A binder for the phosphotyrosine protein phosphatase I domain-containing protein from Bacillota faces a chemically mixed site. Helices, a short stretch of strand and adjoining loops place nonpolar side chains among carboxylates, serine hydroxyls and exposed backbone. The problem is to cover the nonpolar surface while compensating the polar groups for the water they lose.

The target sequence is: MIRIKLLFICSRNKWRSLTAETIFQGVGGHEVRSAGTEEYARIKVNEGHVGWADLIFAMEKKHVRRLQDRFSHALINKKVICLHIPDDYGYMDEDLIGLLQSGVSEYIEVSEYDTGRKRVSKNGAAL

The starting design is a 63-residue minibinder: QFKYKFTPEQLRLMRALRAYVVRNDLDDAKARIANDYQRAIIRSGDTAEAERLYQEGMKALKQ

Co-folded model of the target and the binder:
């Protein structure tokens, strides 16, 4: 299993990206951080966040563009995925959680639902 | 740890709607439509309803 560093980005880091950090924290052994693109964000994204991340999830196309505009050099060889989740959700909204799980699980092992259960063991390593 | 349960079929249909938005670089209005149908699929009561919602969503995205 590959363990990677995930960065979640929205505008203010109060709702969408903070929810993602909360629900994926510790899942699959991945390290998770979140930040926002706006000046008044709870945590404003910086070059350190971008350099740290193996994979970056942005909520909307404008966030992808803002990252590219501000951190073009640090983003060389980094994948930025747009989840297309609009600014309609509060922190820990049940629909938001489902949308995040659906979108993120397409790219990485972050939930038991998507990773499956032990189906075929390669000679007995139990977890 | 937060678990959100939906069936493999619901997941497949939700992913397909989002994938269409991504592949065709659709605008924010269309992304919102896809988001709304994904929400409806999360709340669907059976596979037939989920499939119907998927087809309606795809039709809306293709307009």
């Amino acid at each position: 299993m590959i363990r990677i560093k995930l960065l979640f980005i929205c505008s203010r880091n109060k709702w969408r990206s903070l929810t993602a950090e909360t629900i994926f924290q510790g899942v699959g052994g991945h390290e998770v951080r979140s930040a926002g693109t706006e000046e008044y964000a709870r945590i404003k994204v910086n070059e350190g966040h971008v350099g740290w991340a193996d994979l970056i999830f942005a909520m909307e196309k404008k966030h992808v563009r803002r990252l590219q505009d501000r951190f073009s050099h640090a983003l060389i060889n980094k994948k930025v995925i747009c989840l297309h989740i609009p600014d309609d959700y509060g922190y820990m909204d049940e629909d938001l959680i489902g949308l995040l799980q659906s979108g993120v699980s397409e790219y990485i092992e972050v939930s038991e639902y998507d990773t499956g259960r032990k189906r075929v063991s390669k000679n007995g390593a139990a977890l | 740890q937060f678990k959100y349960k939906f069936t493999p079929e619901q997941l497949r249909l939700m992913r397909a709607l989002r994938a269409y938005v991504v592949r065709n670089d659709l605008d924010d209005a269309k992304a919102r439509i896809a988001n709304d149908y994904q929400r409806a699929i999360i709340r669907s009561g059976d596979t037939a309803e989920a499939e119907r919602l998927y087809q309606e969503g795809m039709k809306a995205l293709k307009q």

All structures and outcomes here are computed rather than measured, with effects on binding inferred from assessments of modelled complexes. Each round alters the parent sequence, meaning the best design so far, and is compared with it. Substitutions always refer to the binder.

## Round 1: position 15

Arg15Lys is strongly disfavored by the calculation. In the binder's first helix, arginine hydrogen-bonds to the side chain and backbone of target Ser105 and rests against Glu106. Lysine touches target Ser102 and Ser105 without those bonds, and the binder shifts, suggesting that hydrogen bonding matters more here than positive charge.

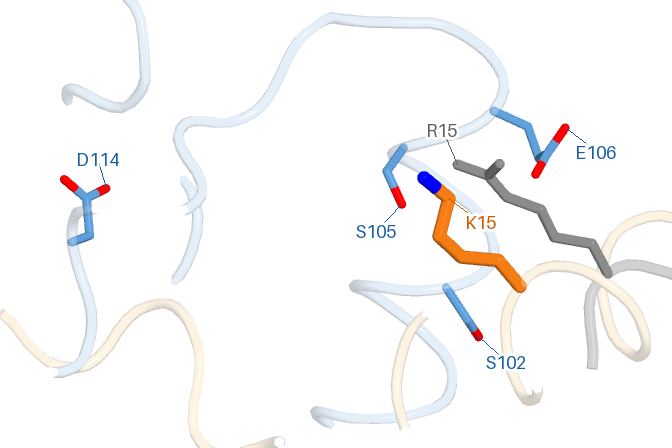
Arg15Lys is shown with target Ser102, Ser105 and Glu106, with the old side chain gray, the new one orange and target residues blue. Here and below, any dashes link polar atoms that lie close in one sampled model; the description keeps to bonds found in a majority of the models.

## Round 2: positions 4 and 25

The calculation strongly disfavors Tyr4Arg + Asp25Val. In the binder's N-terminal loop, residue 4 trades contact with target Gln101 for a salt bridge to Glu94. Between the helices, Val25 cannot keep the aspartate's salt bridge to target Lys61. The pose moves, and either substitution could be responsible.

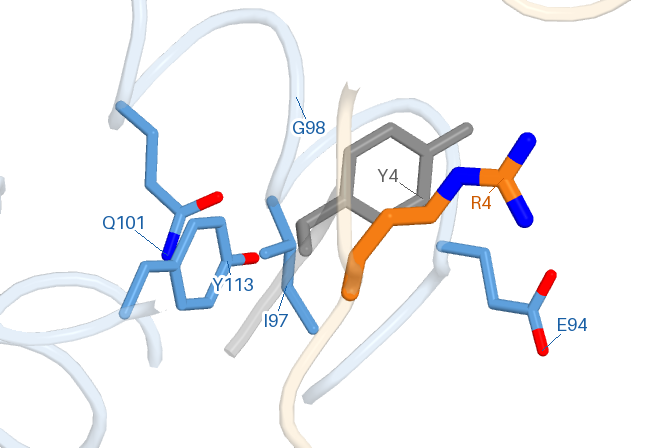
Tyr4Arg is shown with target Glu94, Ile97, Gly98 and Gln101.

## Round 3: position 12

Arg12Glu is also heavily disfavored. Neither side chain at this first-helix position contacts the target consistently, yet the pose changes and binder Asn35 loses its hydrogen bond to target Tyr89. Local contacts do not explain the result, although the charge reversal may act indirectly.

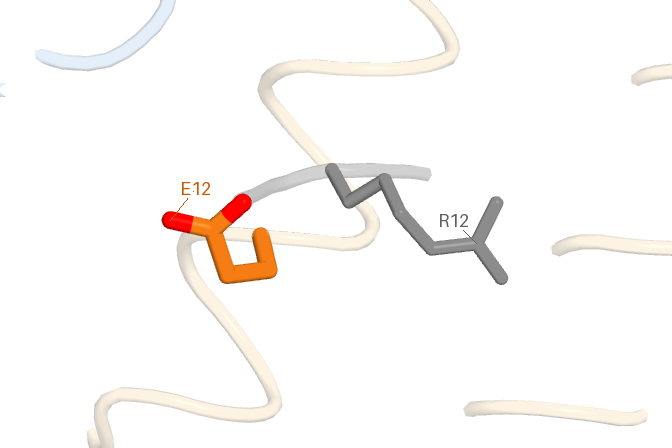
Arg12Glu is shown with no target residue near enough to draw.

## Round 4: positions 11 and 32

Leu11Phe + Arg32Lys is disfavored by a wide margin. In the first helix, phenylalanine extends the leucine's contact with target Ser102 to Gln101 and Ser105. In the second, lysine gives up the arginine's packing against target Pro86 and its salt bridge to Asp88. That loss plausibly contributes, but the binder also shifts and the substitutions' effects cannot be separated.

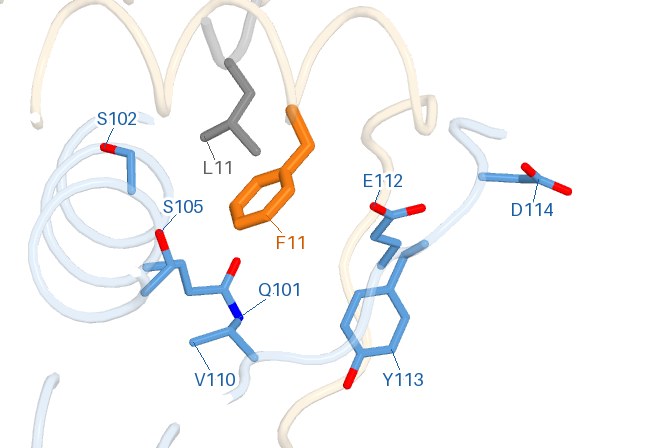
Leu11Phe is shown with target Gln101, Ser102 and Ser105.

## Round 5: position 43

Arg43His is disfavored by the calculation. A salt bridge from the second helix to target Asp95 becomes a hydrogen bond, and binder Asn35 changes partners. Histidine, shorter and mostly neutral, probably complements the carboxylate less well.

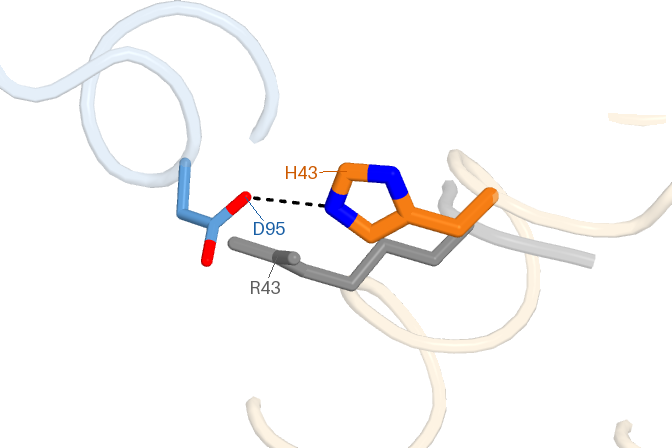
Arg43His is shown with target Asp95.

## Round 6: position 6

The calculation heavily disfavors Phe6Trp. The loop phenylalanine lies against target Gly98 and Ser102, whereas the variant cannot be placed reliably. The larger indole may not fit against this helix, though no dependable contacts are available to confirm it.

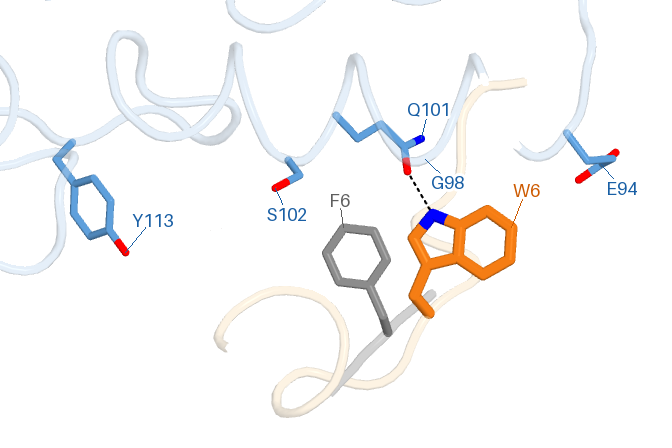
Phe6Trp is shown with target Gly98, Gln101 and Ser102.

## Round 7: position 3

Lys3Ile is strongly disfavored. The loop lysine only grazes target Gln101, yet its replacement leaves the binder's placement uncertain. So marginal a contact does not account for the effect.

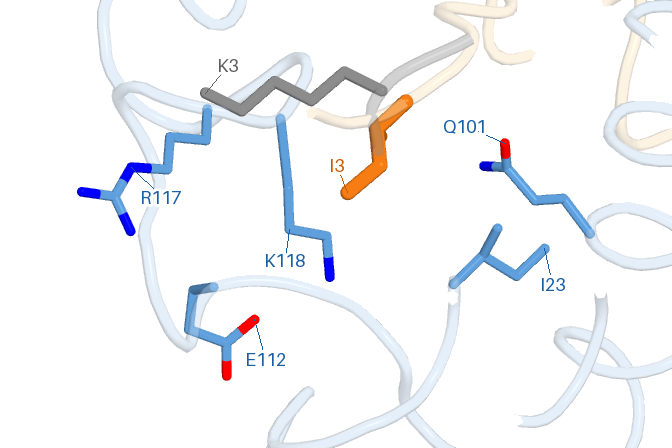
Lys3Ile is shown with target Ile23, Gln101 and Glu112.

## Round 8: position 22

Val22Gln is favored by the calculation and enters the parent sequence. The first-helix valine scarcely reaches target Cys82 and His84, while glutamine hydrogen-bonds to His84. Its longer, polar side chain appears to put an underused position to work. Elsewhere, binder Arg15 gains a hydrogen bond to the backbone of target Ser102.

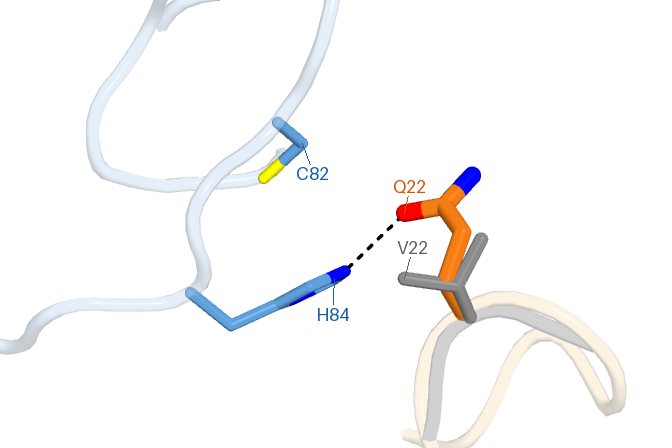
Val22Gln is shown with target Cys82 and His84.

## Round 9: position 38

The calculation favors Gln38Arg, which is carried forward with Gln22. This second-helix residue stays against target Leu99 and now hydrogen-bonds to the backbone of Leu83 and His84. Arginine seems suited to both tasks, offering a nonpolar stem and hydrogen-bond donors at its tip. Binder Arg18 loses its salt bridge to target Glu106, as in rounds 1 to 4, so that loss need not be decisive.

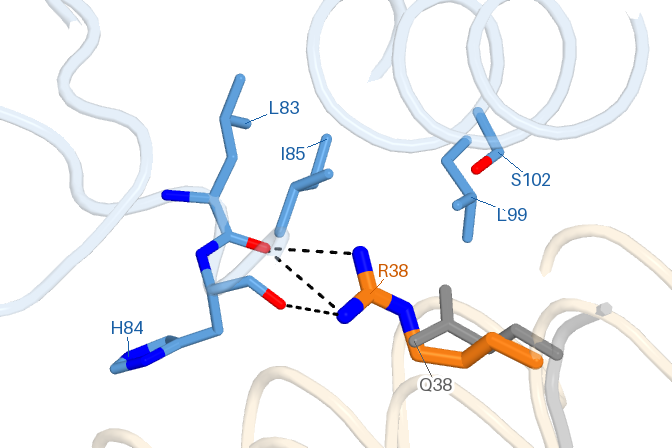
Gln38Arg is shown with target Leu83, His84 and Leu99.

## Round 10: positions 6 and 32

Phe6Met + Arg32Gln is neither favored nor disfavored, and the parent sequence stands. Methionine preserves the contact with target Gly98. Glutamine replaces the salt bridge to target Asp88 with a hydrogen bond and lies against Pro86, suggesting that a neutral partner can serve this carboxylate.

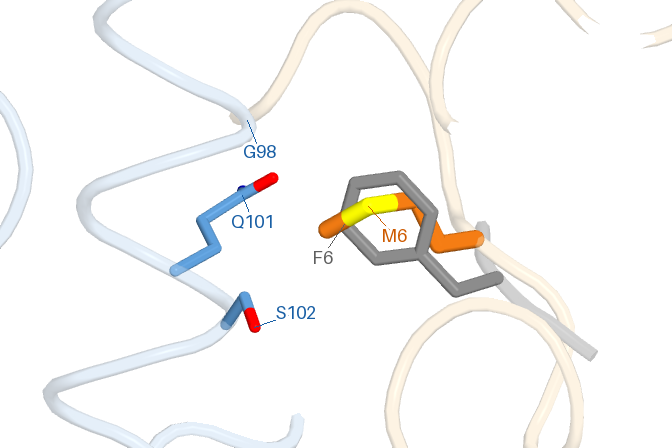
Phe6Met is shown with target Gly98, Gln101 and Ser102.

## Round 11: positions 4 and 15

The calculation is essentially indifferent to Tyr4Leu + Arg15Gln, and the pair is not retained. Tyrosine touches target Glu94 and bonds through its own backbone to Gln101, whereas leucine packs against Gln101 and Val110. Glutamine reproduces the arginine's hydrogen bonds to target Ser105 and the Ser102 backbone, which may explain why it is tolerated where lysine is not.

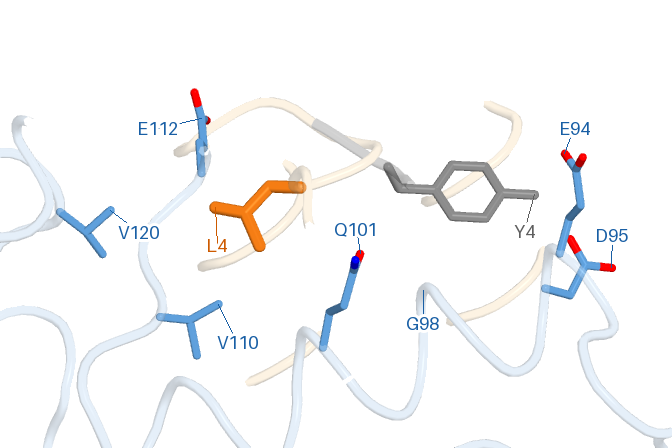
Tyr4Leu is shown with target Glu94, Gln101 and Val110.

## Round 12: position 26

Leu26Tyr leaves the prediction about level and is not kept. Either loop residue hydrogen-bonds to target Lys61 through its own backbone, an interaction that presumably depends little on the side chain.

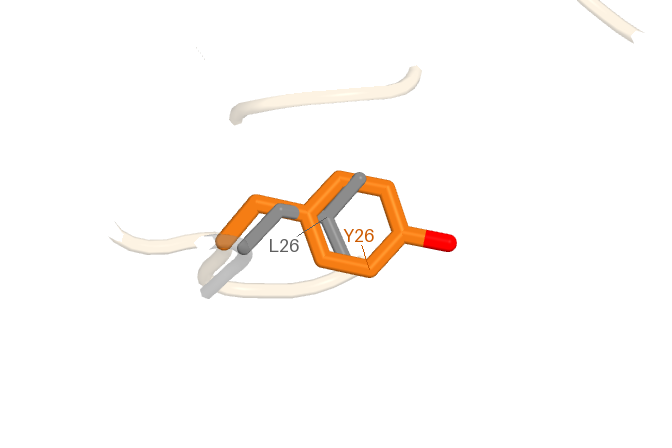
Leu26Tyr is shown with no target residue within drawing distance.

## Round 13: positions 2 and 32

Phe2His + Arg32Asn is strongly disfavored by the calculation. The loop phenylalanine contacts target Phe24, Gln101 and Val110; in a shifted pose, histidine meets Ile23 and bonds through its backbone to Gln101. Asparagine touches target Pro86 but no longer engages Asp88. Reduced nonpolar burial at position 2, insufficient reach at position 32, or both may be responsible.

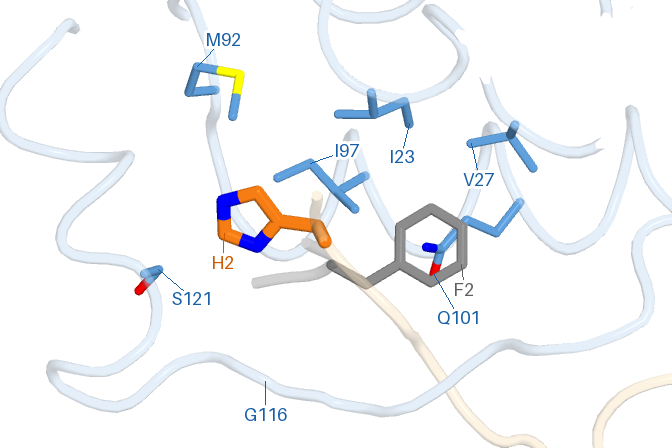
Phe2His is shown with target Ile23, Met92 and Gln101.

## Round 14: position 32

Arg32Leu is disfavored by a large margin. No reliable pose emerges, and leucine has no means of replacing the salt bridge to target Asp88. This single substitution supports the inference that position 32 needs a polar group able to reach that carboxylate.

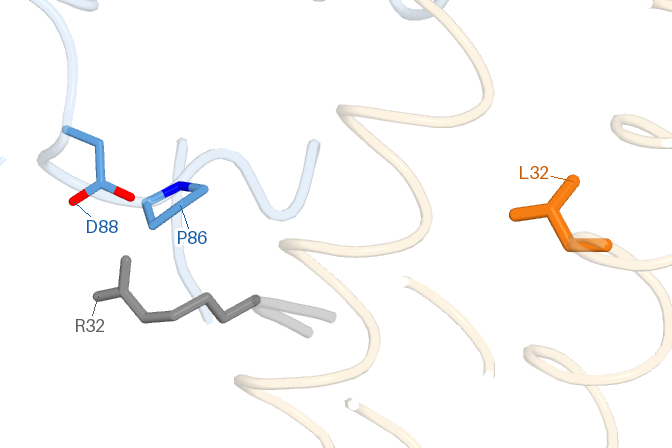
Arg32Leu, laid onto the earlier design's pose, is shown with target Pro86 and Asp88.

## Round 15: positions 15 and 39

Arg15Gln + Arg39Val is favored, and both substitutions join the parent sequence. Glutamine again preserves the hydrogen bonds to target Ser102 and Ser105. In the second helix, Arg39 merely rests against target Asp95, while valine contacts both Asp95 and Leu99. The pose shifts, bringing binder Phe2 onto target Ile23 and Met92. Added nonpolar packing is a plausible cause, but neither substitution is tested alone.

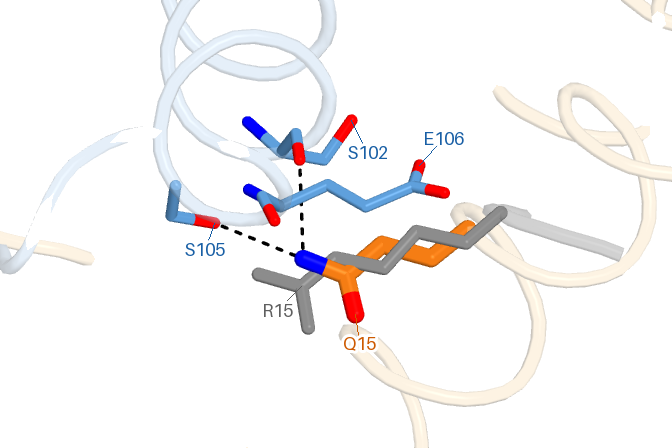
Arg15Gln is shown with target Ser102, Ser105 and Glu106.

## Round 16: position 6

The calculation disfavors Phe6Tyr. Phenylalanine covers target Gly98, Gln101 and Ser102, whereas tyrosine keeps Gln101, hydrogen-bonds to the Ser102 backbone and leaves Gly98. The new bond apparently does not repay the lost packing, and binder Phe2 also loses its backbone hydrogen bond to target Gln101.

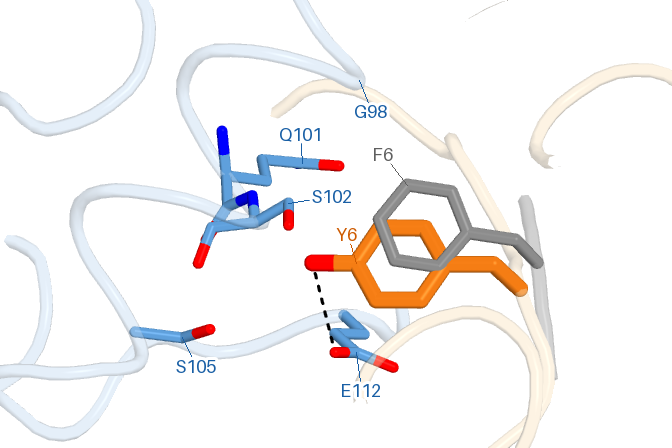
Phe6Tyr is shown with target Gly98, Gln101 and Ser102.

## Round 17: positions 11 and 28

Leu11Trp + Asp28Ala is disfavored. Where leucine simply touches target Ser102, tryptophan adds hydrogen bonds to its backbone and to Ser105, and reaches Glu106. Alanine removes a marginal contact between the second helix and target Lys61. Meanwhile, binder Phe2 leaves target Met92 and binder Tyr4 loses its bond to target Ser105. The bulky indole may disturb the N-terminal loop, although its effect is not isolated.

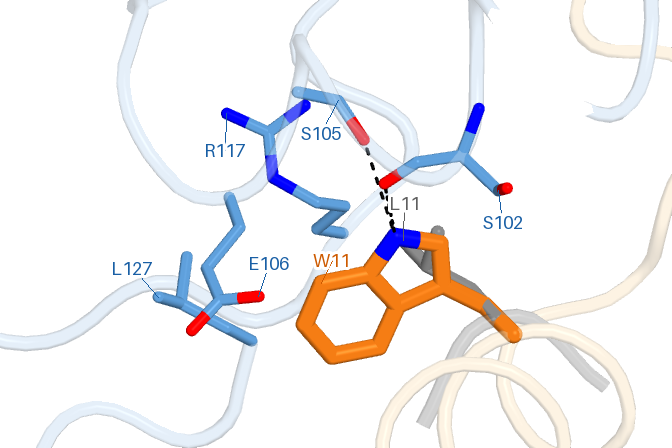
Leu11Trp is shown with target Ser102, Ser105 and Glu106.

## The resulting design

The best design carries Arg15Gln + Val22Gln + Gln38Arg + Arg39Val. It is strongly favored over the start by the calculation, and its interface is predicted with confidence.

Its sequence is: QFKYKFTPEQLRLMQALRAYVQRNDLDDAKARIANDYRVAIIRSGDTAEAERLYQEGMKALKQ

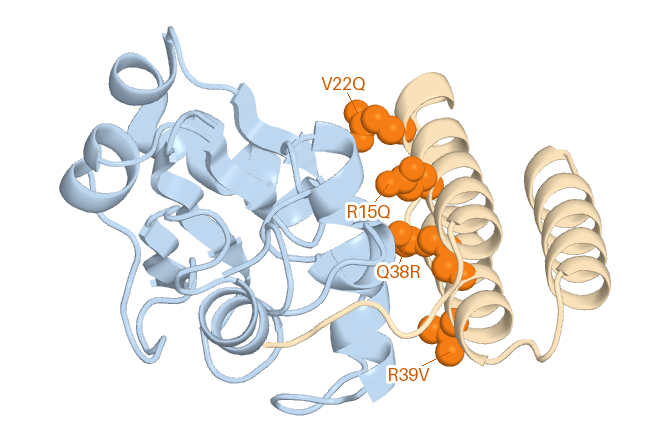
The final complex is shown with the target pale blue, the binder pale orange and side chains that differ from the start as orange spheres.

The predictions favor polar side chains with the reach and geometry to meet particular partners. On the binder's first helix, Gln15 bonds to target Ser102 and Ser105, and Gln22 to target His84. On the second, Arg38 engages the target backbone at Leu83 and His84, while Arg32 and Arg43 pair with target Asp88 and Asp95, respectively. Binder Arg18 and Asn35, never varied, and Asp25, never varied alone, extend this modelled network.

Nonpolar contacts complete the interface: binder Phe2 against target Ile23 and Met92, binder Phe6 over target Gly98, and binder Val39 and Ile42 against target Leu99. Methionine at binder position 6 and glutamine at 32 are tolerated together.

The predictions argue against lysine at binder position 15, histidine at 43, tryptophan or tyrosine at 6, and residues at 32 that abandon target Asp88. Large aromatics at 11 are suspect, though tested only alongside other substitutions. The predictions also favor keeping binder Lys3 and Arg12, a reminder that a residue with little direct contact is not necessarily free to change.